# Side-chain choices for a minibinder against a flavin reductase-like protein

The site on this target, a flavin reductase-like domain-containing protein from the Terrabacteria group, mixes charged side chains, aromatic rings and exposed backbone. Covering it strips water from polar groups, so a binder must offer something in return. Our binder is a miniprotein of 63 residues. Every structure and outcome here is computed rather than measured.

Target sequence: MKLHPVDPKELTPGLLQAFGTKNALLTAGDWEHCNTMTIGWCQAGRLWNLPVCTVYVRPERYTYQFMEDQDYFTVSVLPEGEKKTMALCGSRSGRDMDKIKECGLTVRYGAGGAPFFEEAEAVLVCRKLYVQDMAPECVVAGQEKILPYYGEKGGWHRIYTGEIAEAYSAD

Starting binder: GEQILTVDELVEFMDEQDVMPDFTINDNTLLLAPISMDPDGPRYLVERFEDEDGEIRFLVRRL

This is the structural model for those sequences.
Amino acid sequence: MKLHPVDPKELTPGLLQAFGTKNALLTAGDWEHCNTMTIGWCQAGRLWNLPVCTVYVRPERYTYQFMEDQDYFTVSVLPEGEKKTMALCGSRSGRDMDKIKECGLTVRYGAGGAPFFEEAEAVLVCRKLYVQDMAPECVVAGQEKILPYYGEKGGWHRIYTGEIAEAYSAD
Amino acid sequence: GEQILTVDELVEFMDEQDVMPDFTINDNTLLLAPISMDPDGPRYLVERFEDEDGEIRFLVRRL
């Protein structure tokens, strides 16, 4: 498979299915330092008349500092056969590139120098537009389903919405 | 119960239980939830660690 650029607005329905039933790698950083983490929560669609992507990161995750420091982040949706990669990838490595190499991932760079992975079947290169912390007082219903994700001490996610500046697909 | 799995066994476990990583709690802990989003389906807590030989292992516990 070889990635090629596509218009973000013309991404296939497979991307919607992937975000509902597959995982992706959320990556931020530059050529010198980057970090990636496995995510299960991702939304893409229309906001402010832009193609956008929204991701969620807890402040205690190592990737959080990269998300805060960089103007761009990427989402790399991996093929079905990369479940081992998804299980191994986390943000724990103090040697940013060692985990990426150990997982057999090859880094490429998009807009803003944002890192992403050649092994992906779809890539979104996102320019950060909007950031907001989830707050417990904003939960209006479904507390029995939502609150178990968080303890009394918090750990609520920061919401990052970015414009999809570039997109790539293996088909 | 609890069980300790290799990465390959964890992948097989996820396939057999039809679950996927839903949420990463911290750098070493993730939650598995049903791919179908079934509210009554099985959920598991997975803790990654290195054993005495330096090998990556996963402690899996049903919630």

Each candidate is built from, and compared with, the best design so far, which we call the template. The first template is the starting binder, which cannot be placed reliably on the target.

## 1. P21I and R48S

True or false: P21I with R48S would boost predicted affinity? True, it goes up greatly, and this candidate becomes the template.

The binder now settles into a defined position. Its Ile21, in strand 2, makes a backbone hydrogen bond to target Asn23, while its Ser48, in strand 4, bonds to the backbone of target Ser91. Removing proline may free the strand to pair, and removing arginine may ease repulsion, but the two effects cannot be separated.

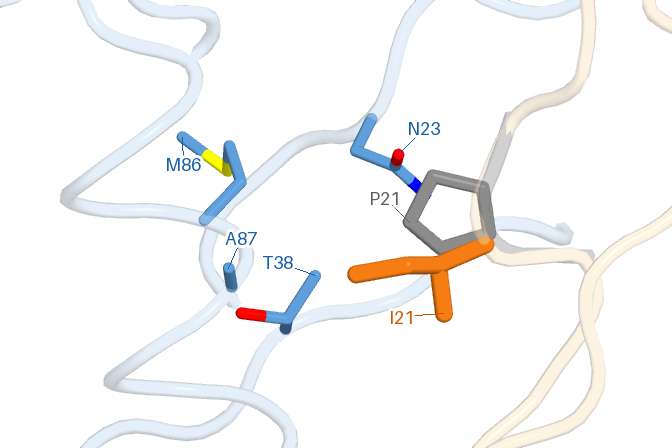
P21I beside target Asn23, Thr38 and Met86, with the old side chain gray, the new one orange and target residues blue. Each close-up shows one of several predicted models, with close polar atoms joined by dashes; the text follows the consensus of the predictions, so the two can differ.

## 2. S48I

Would you label S48I a gain, a loss or neutral for predicted binding? Neutral, so the template stays.

Isoleucine still rests against target Ser91 but gives up the hydrogen bond, and binder Asp27 loses bonds to target Arg92 and Ser93. The contacts do not explain why this costs so little.

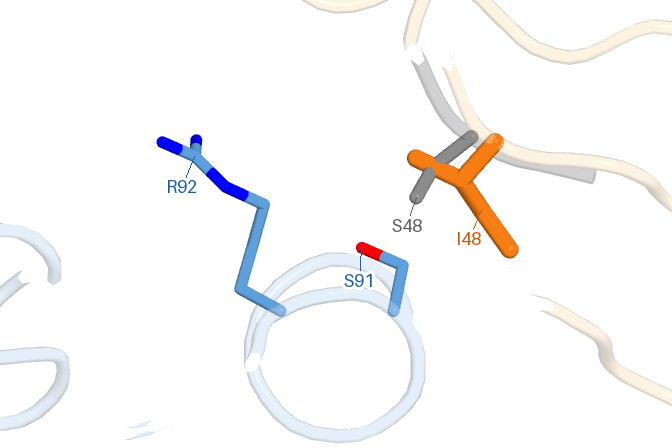
S48I beside target Ser91 and Arg92.

## 3. I35K

Is I35K expected to increase affinity? No; little difference is expected, and the change is dropped.

This loop position touches target Thr21 either way. Lysine adds a salt bridge to target Glu80 but also approaches target Lys83, so attraction and repulsion may cancel.

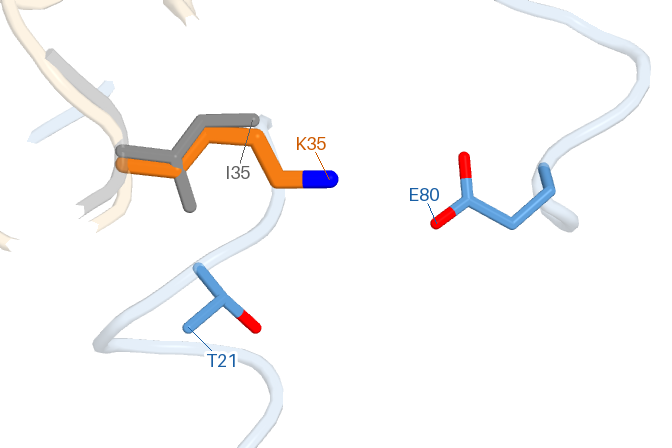
I35K near target Thr21 and Glu80.

## 4. D15K and T24W

True or false: D15K with T24W would cost some predicted binding? True, a great deal is lost.

In the template, Asp15 of helix 1 pairs with target Lys83, and Thr24 lies against target Arg61 and Gly90. The candidate has no dependable placement. Charge repulsion, crowding by tryptophan or both could be responsible.

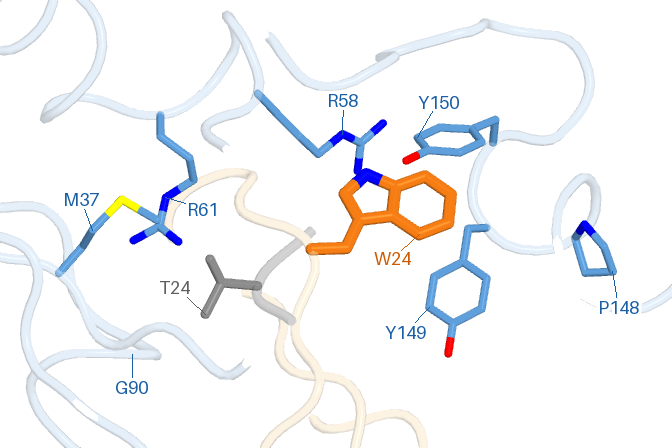
T24W laid onto the template's pose, among target Arg58, Arg61 and Gly90.

## 5. F23W

Would F23W boost modelled affinity? No, it stays about level, and we keep phenylalanine.

Both rings sit against target Trp41, Arg58, Tyr149 and His157. Tryptophan adds a hydrogen bond to that histidine, and binder Thr24 gains contacts, but binder Asp27 loses its bond to target Tyr62. Extra contacts need not improve a design.

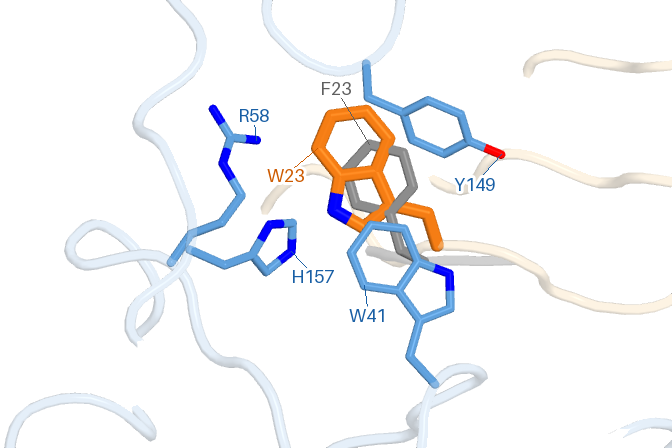
F23W among target Trp41, Arg58, Tyr149 and His157.

## 6. V7Q and D22W

Is V7Q with D22W a gain, a loss or neutral? A large loss of binding is predicted.

Binder Val7 normally lies against target Lys84 and Leu88, while binder Asp22 hydrogen bonds to target Trp41 and Tyr149. With a polar group at the first position and a bulky ring at the second, no convincing complex emerges. Either change could be the cause.

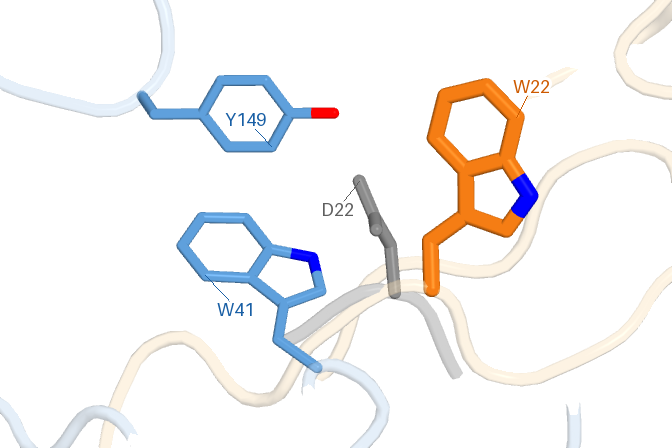
D22W beside target Trp41 and Tyr149.

## 7. D22Y and I35V

Should we expect D22Y with I35V to increase affinity? No; a steep decrease is expected.

The binder's position again becomes uncertain. Valine only trims a side chain that touches target Thr21 and has already tolerated replacement, so suspicion falls on losing the short, hydrogen-bonding Asp22 of the binder.

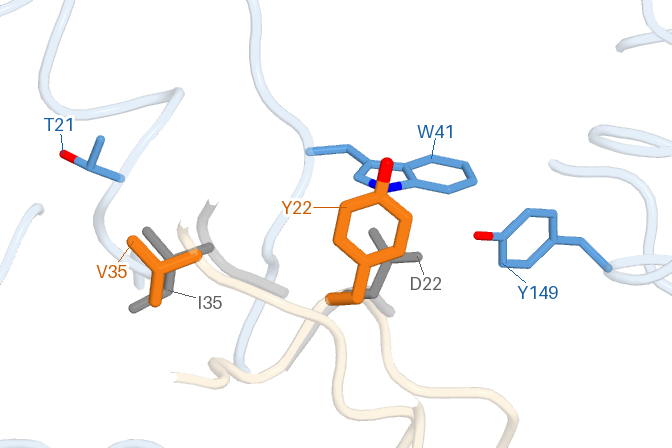
D22Y and I35V with target Thr21, Trp41 and Tyr149.

## 8. I21S and D22H

True or false: I21S with D22H would weaken computed binding? True, and severely.

These neighbours hold the template's strand 2 against target Asn23 and Trp41, and the candidate finds no reliable fit. Serine and histidine can still make backbone bonds, which suggests that at least one of the original side chains matters too.

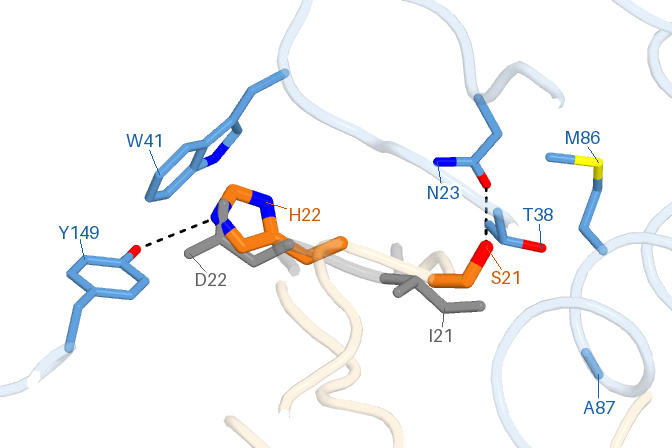
I21S and D22H with target Asn23, Thr38, Trp41 and Tyr149.

## 9. V7Y and D27Y

True or false: V7Y with D27Y would raise predicted affinity? False; it goes down.

Binder Tyr7 keeps valine's contacts and adds target Ala87. Binder Tyr27 hydrogen bonds to target Glu60 and Arg95, but forfeits aspartate's salt bridges to target Arg61 and Arg95. The missing charge is the likelier cause, though it is not tested alone.

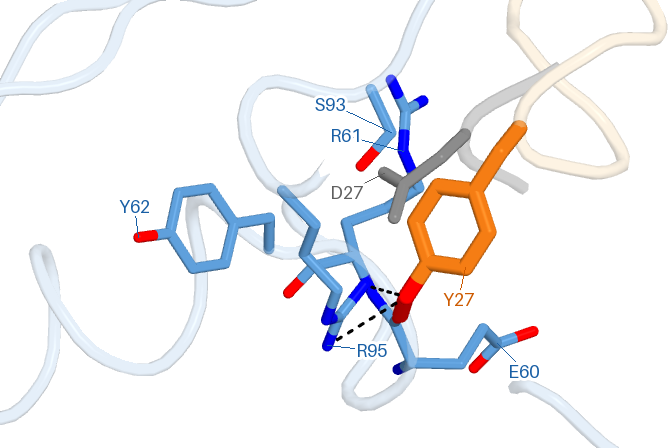
D27Y among target Glu60, Arg61, Ser93 and Arg95.

## 10. V11Q and I21W

Gain, loss or neutral: where does V11Q with I21W belong? It is a large loss in modelled binding.

The template's Val11 leans on target Lys83 and Lys84, whose hydrocarbon stems can suit a nonpolar partner. Glutamine may serve them poorly, or tryptophan may push strand 2 away from target Asn23. The modelled complex is too uncertain to tell us which.

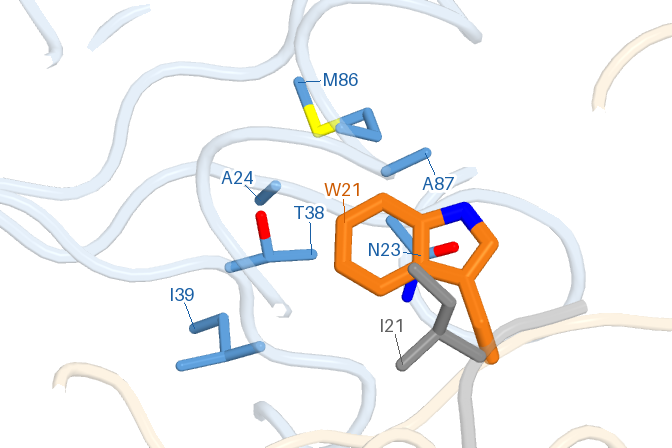
I21W laid onto the template's pose, near target Asn23, Thr38 and Met86.

## 11. M20W and I21T

Is M20W with I21T expected to increase affinity? No; a large decrease is expected.

Binder Met20 ordinarily lies along target Thr21, Lys22 and Asn23, but this candidate has no settled position. A rigid ring may follow that stretch less well than flexible methionine, and threonine makes the next binder position less hydrophobic.

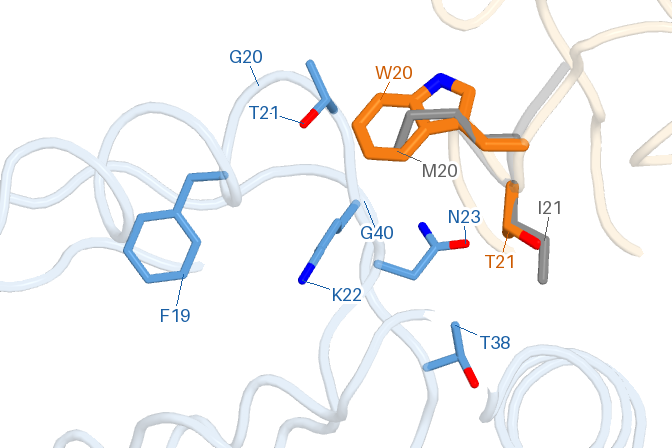
M20W and I21T along target Thr21, Lys22 and Asn23.

## 12. I25T and N28Y

True or false: I25T with N28Y would cost some predicted binding? False; it gains, and both changes enter the template.

Binder Asn28 only grazes target Ser91, whereas tyrosine lies against target Arg92 and Ser93 and hydrogen bonds to target Asp96. Binder position 25 loses its backbone bond to target Arg58, and binder Ile21 now meets target Thr38 and Met86. Tyrosine's reach is a plausible explanation, but the credit belongs to the pair.

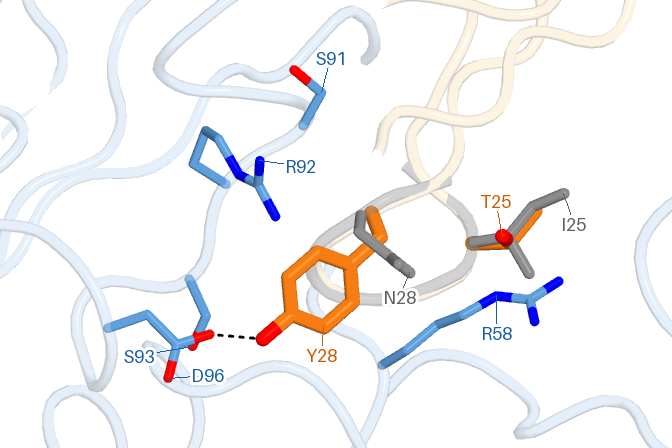
I25T and N28Y with target Arg58, Arg92, Ser93 and Asp96.

## 13. D22L and I35N

Would D22L with I35N boost computed affinity? No, it falls sharply.

Leucine still touches target Tyr149, but aspartate's hydrogen bonds to that residue and target Trp41 disappear. Binder Asn35 scarcely reaches target Thr21, and binder Met20 loses contacts too. Leucine resembles aspartate in shape, so the missing polar chemistry may be what counts.

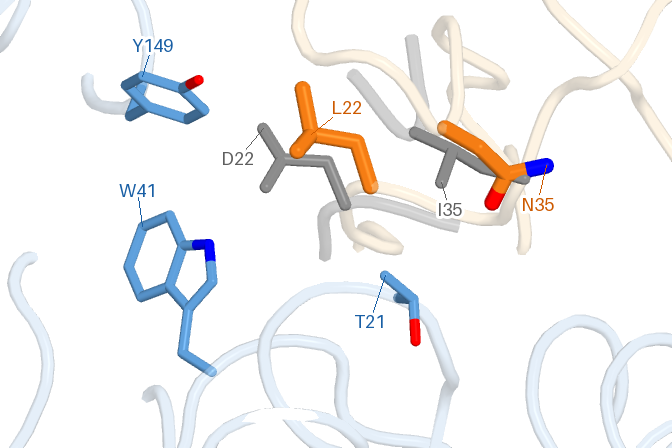
D22L and I35N with target Thr21, Trp41 and Tyr149.

## 14. F23D

Would you call F23D a gain, a loss or neutral for predicted binding? A gain, and this candidate becomes the template.

Aspartate keeps phenylalanine's contacts with target Trp41 and Tyr149, turns simple contact with target Arg58 into a salt bridge, and hydrogen bonds to target His157. Binder Thr24 and Thr25 also engage that arginine. Since tryptophan bonds to the same histidine without benefit, charge pairing is the more likely advantage.

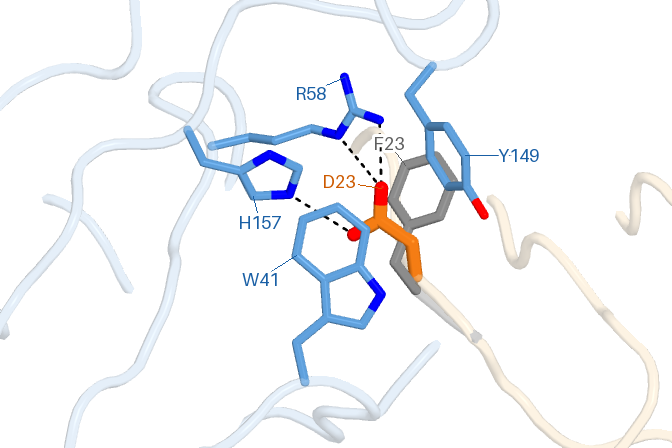
F23D among target Trp41, Arg58, Tyr149 and His157.

## 15. T29I and S48I

Do we expect T29I with S48I to increase affinity? No; we expect a decrease.

Binder position 29 loses a faint contact with target Gly90. In this template, Ser48 hydrogen bonds to both Ser91 and Arg92 of the target, and isoleucine bonds to neither. That added role could explain why S48I is harmless earlier, although T29I may also be responsible.

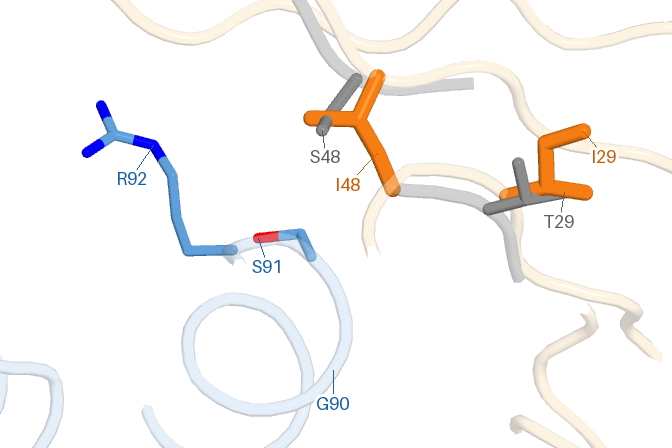
T29I and S48I beside target Gly90, Ser91 and Arg92.

## 16. L10D and D15Q

True or false: L10D with D15Q would sacrifice modelled binding? True, and heavily.

The binder can no longer be placed with confidence. Glutamine cannot keep the salt bridge to target Lys83. Binder Leu10 only brushes target Ala87, so any harm from aspartate there may come through unsettling helix 1.

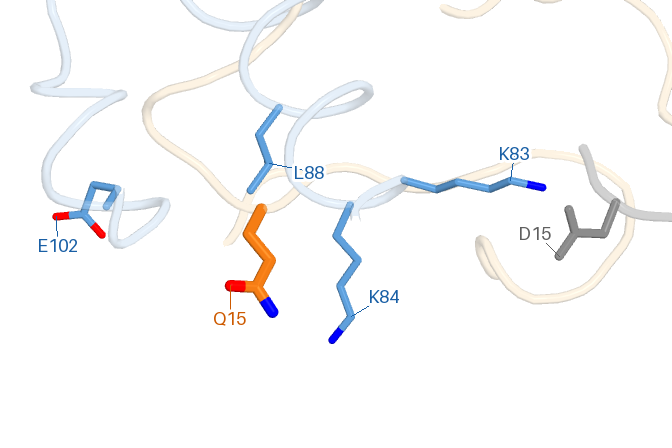
D15Q laid onto the template's pose, near target Lys83 and Lys84.

## 17. S48H

True or false: S48H would boost predicted affinity? False; it goes down.

Histidine preserves the bond to the backbone of target Ser91 but loses the one to target Arg92. Binder Thr24, Asp27 and Leu30 also shed contacts, suggesting that the ring disturbs the surrounding fit.

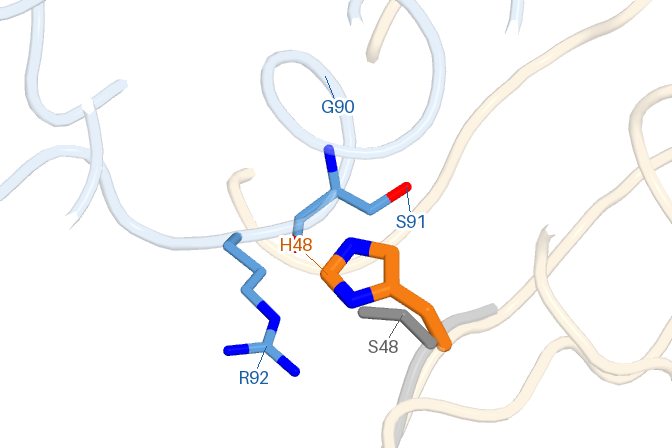
S48H beside target Gly90, Ser91 and Arg92.

## 18. I21R

Is I21R a gain, a loss or neutral? A large loss of binding is predicted.

Binder Ile21 nestles against target Thr38 and Met86 while its backbone bonds to target Asn23. Arginine alone is enough to leave the complex undefined, probably because a long, charged side chain fits that space poorly.

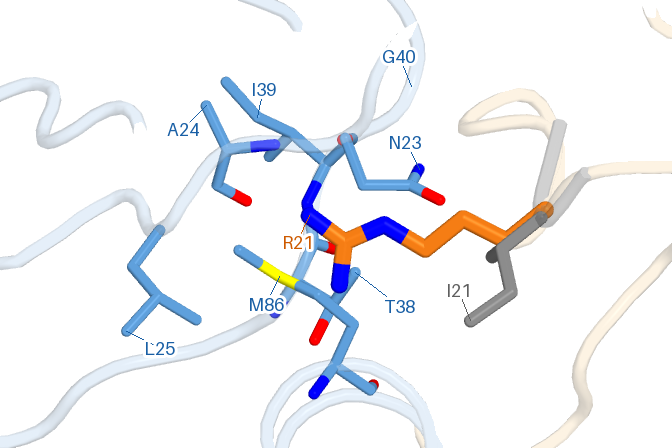
I21R laid onto the template's pose, near target Asn23, Thr38 and Met86.

## 19. D8Y and S48D

Is D8Y with S48D expected to increase affinity? No; a large decrease is expected.

No trustworthy arrangement remains. Tyrosine removes the charge that pairs binder Asp8 with target Lys84, and aspartate cannot donate a hydrogen bond to the backbone of target Ser91 as serine can. Either might explain the result.

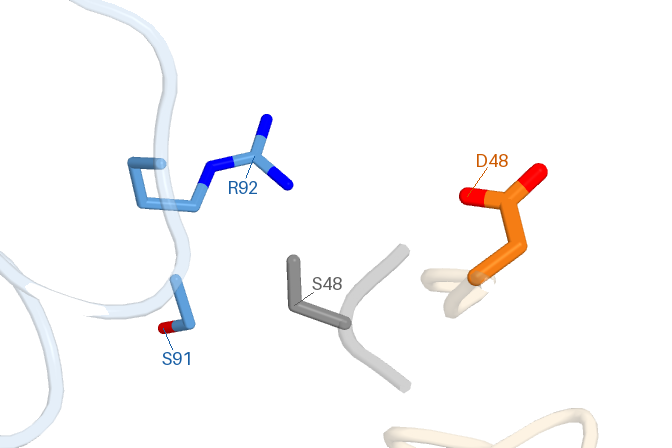
S48D laid onto the template's pose, beside target Ser91 and Arg92.

## What this target wants

Candidate 14 is the best overall, with far better predicted binding than the start. It carries P21I, F23D, I25T, N28Y and R48S.

Final binder: GEQILTVDELVEFMDEQDVMIDDTTNDYTLLLAPISMDPDGPRYLVESFEDEDGEIRFLVRRL

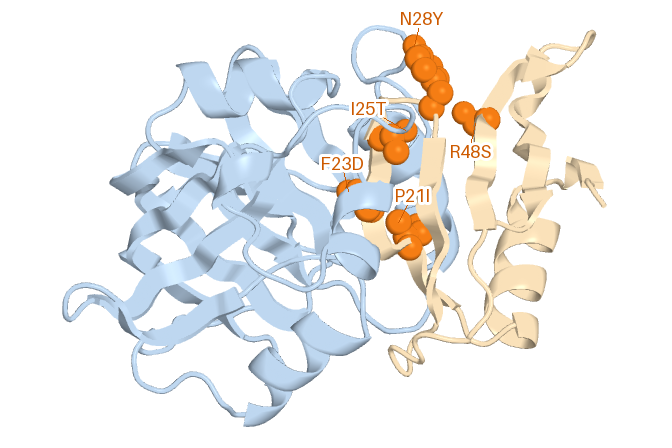
The final complex, with the target pale blue, the binder pale orange and side chains that differ from the start as orange spheres.

The predictions favor an interface built around binder strand 2. There they prefer isoleucine at 21 against target Thr38 and Met86, aspartate at 22 bonding to target Trp41 and Tyr149, and aspartate at 23 pairing with target Arg58. In the following loop, they favor aspartate at 27 for target Arg61 and Arg95, and tyrosine at 28 reaching target Asp96.

Binder position 48 does best with a small hydrogen-bonding serine. Helix 1 meets target Lys83 and Lys84 with valines at 7 and 11 and aspartates at 8 and 15. The preferences in this helix, and at 22, 27 and 28, rest on paired changes and are less certain.

The predictions argue against arginine at binder position 21 and histidine at 48 and, more tentatively, against tryptophan at 20, 21 or 24 and removing any interface aspartate. Overall, they favor acidic groups placed beside particular basic partners, with compact side chains where the two backbones come close.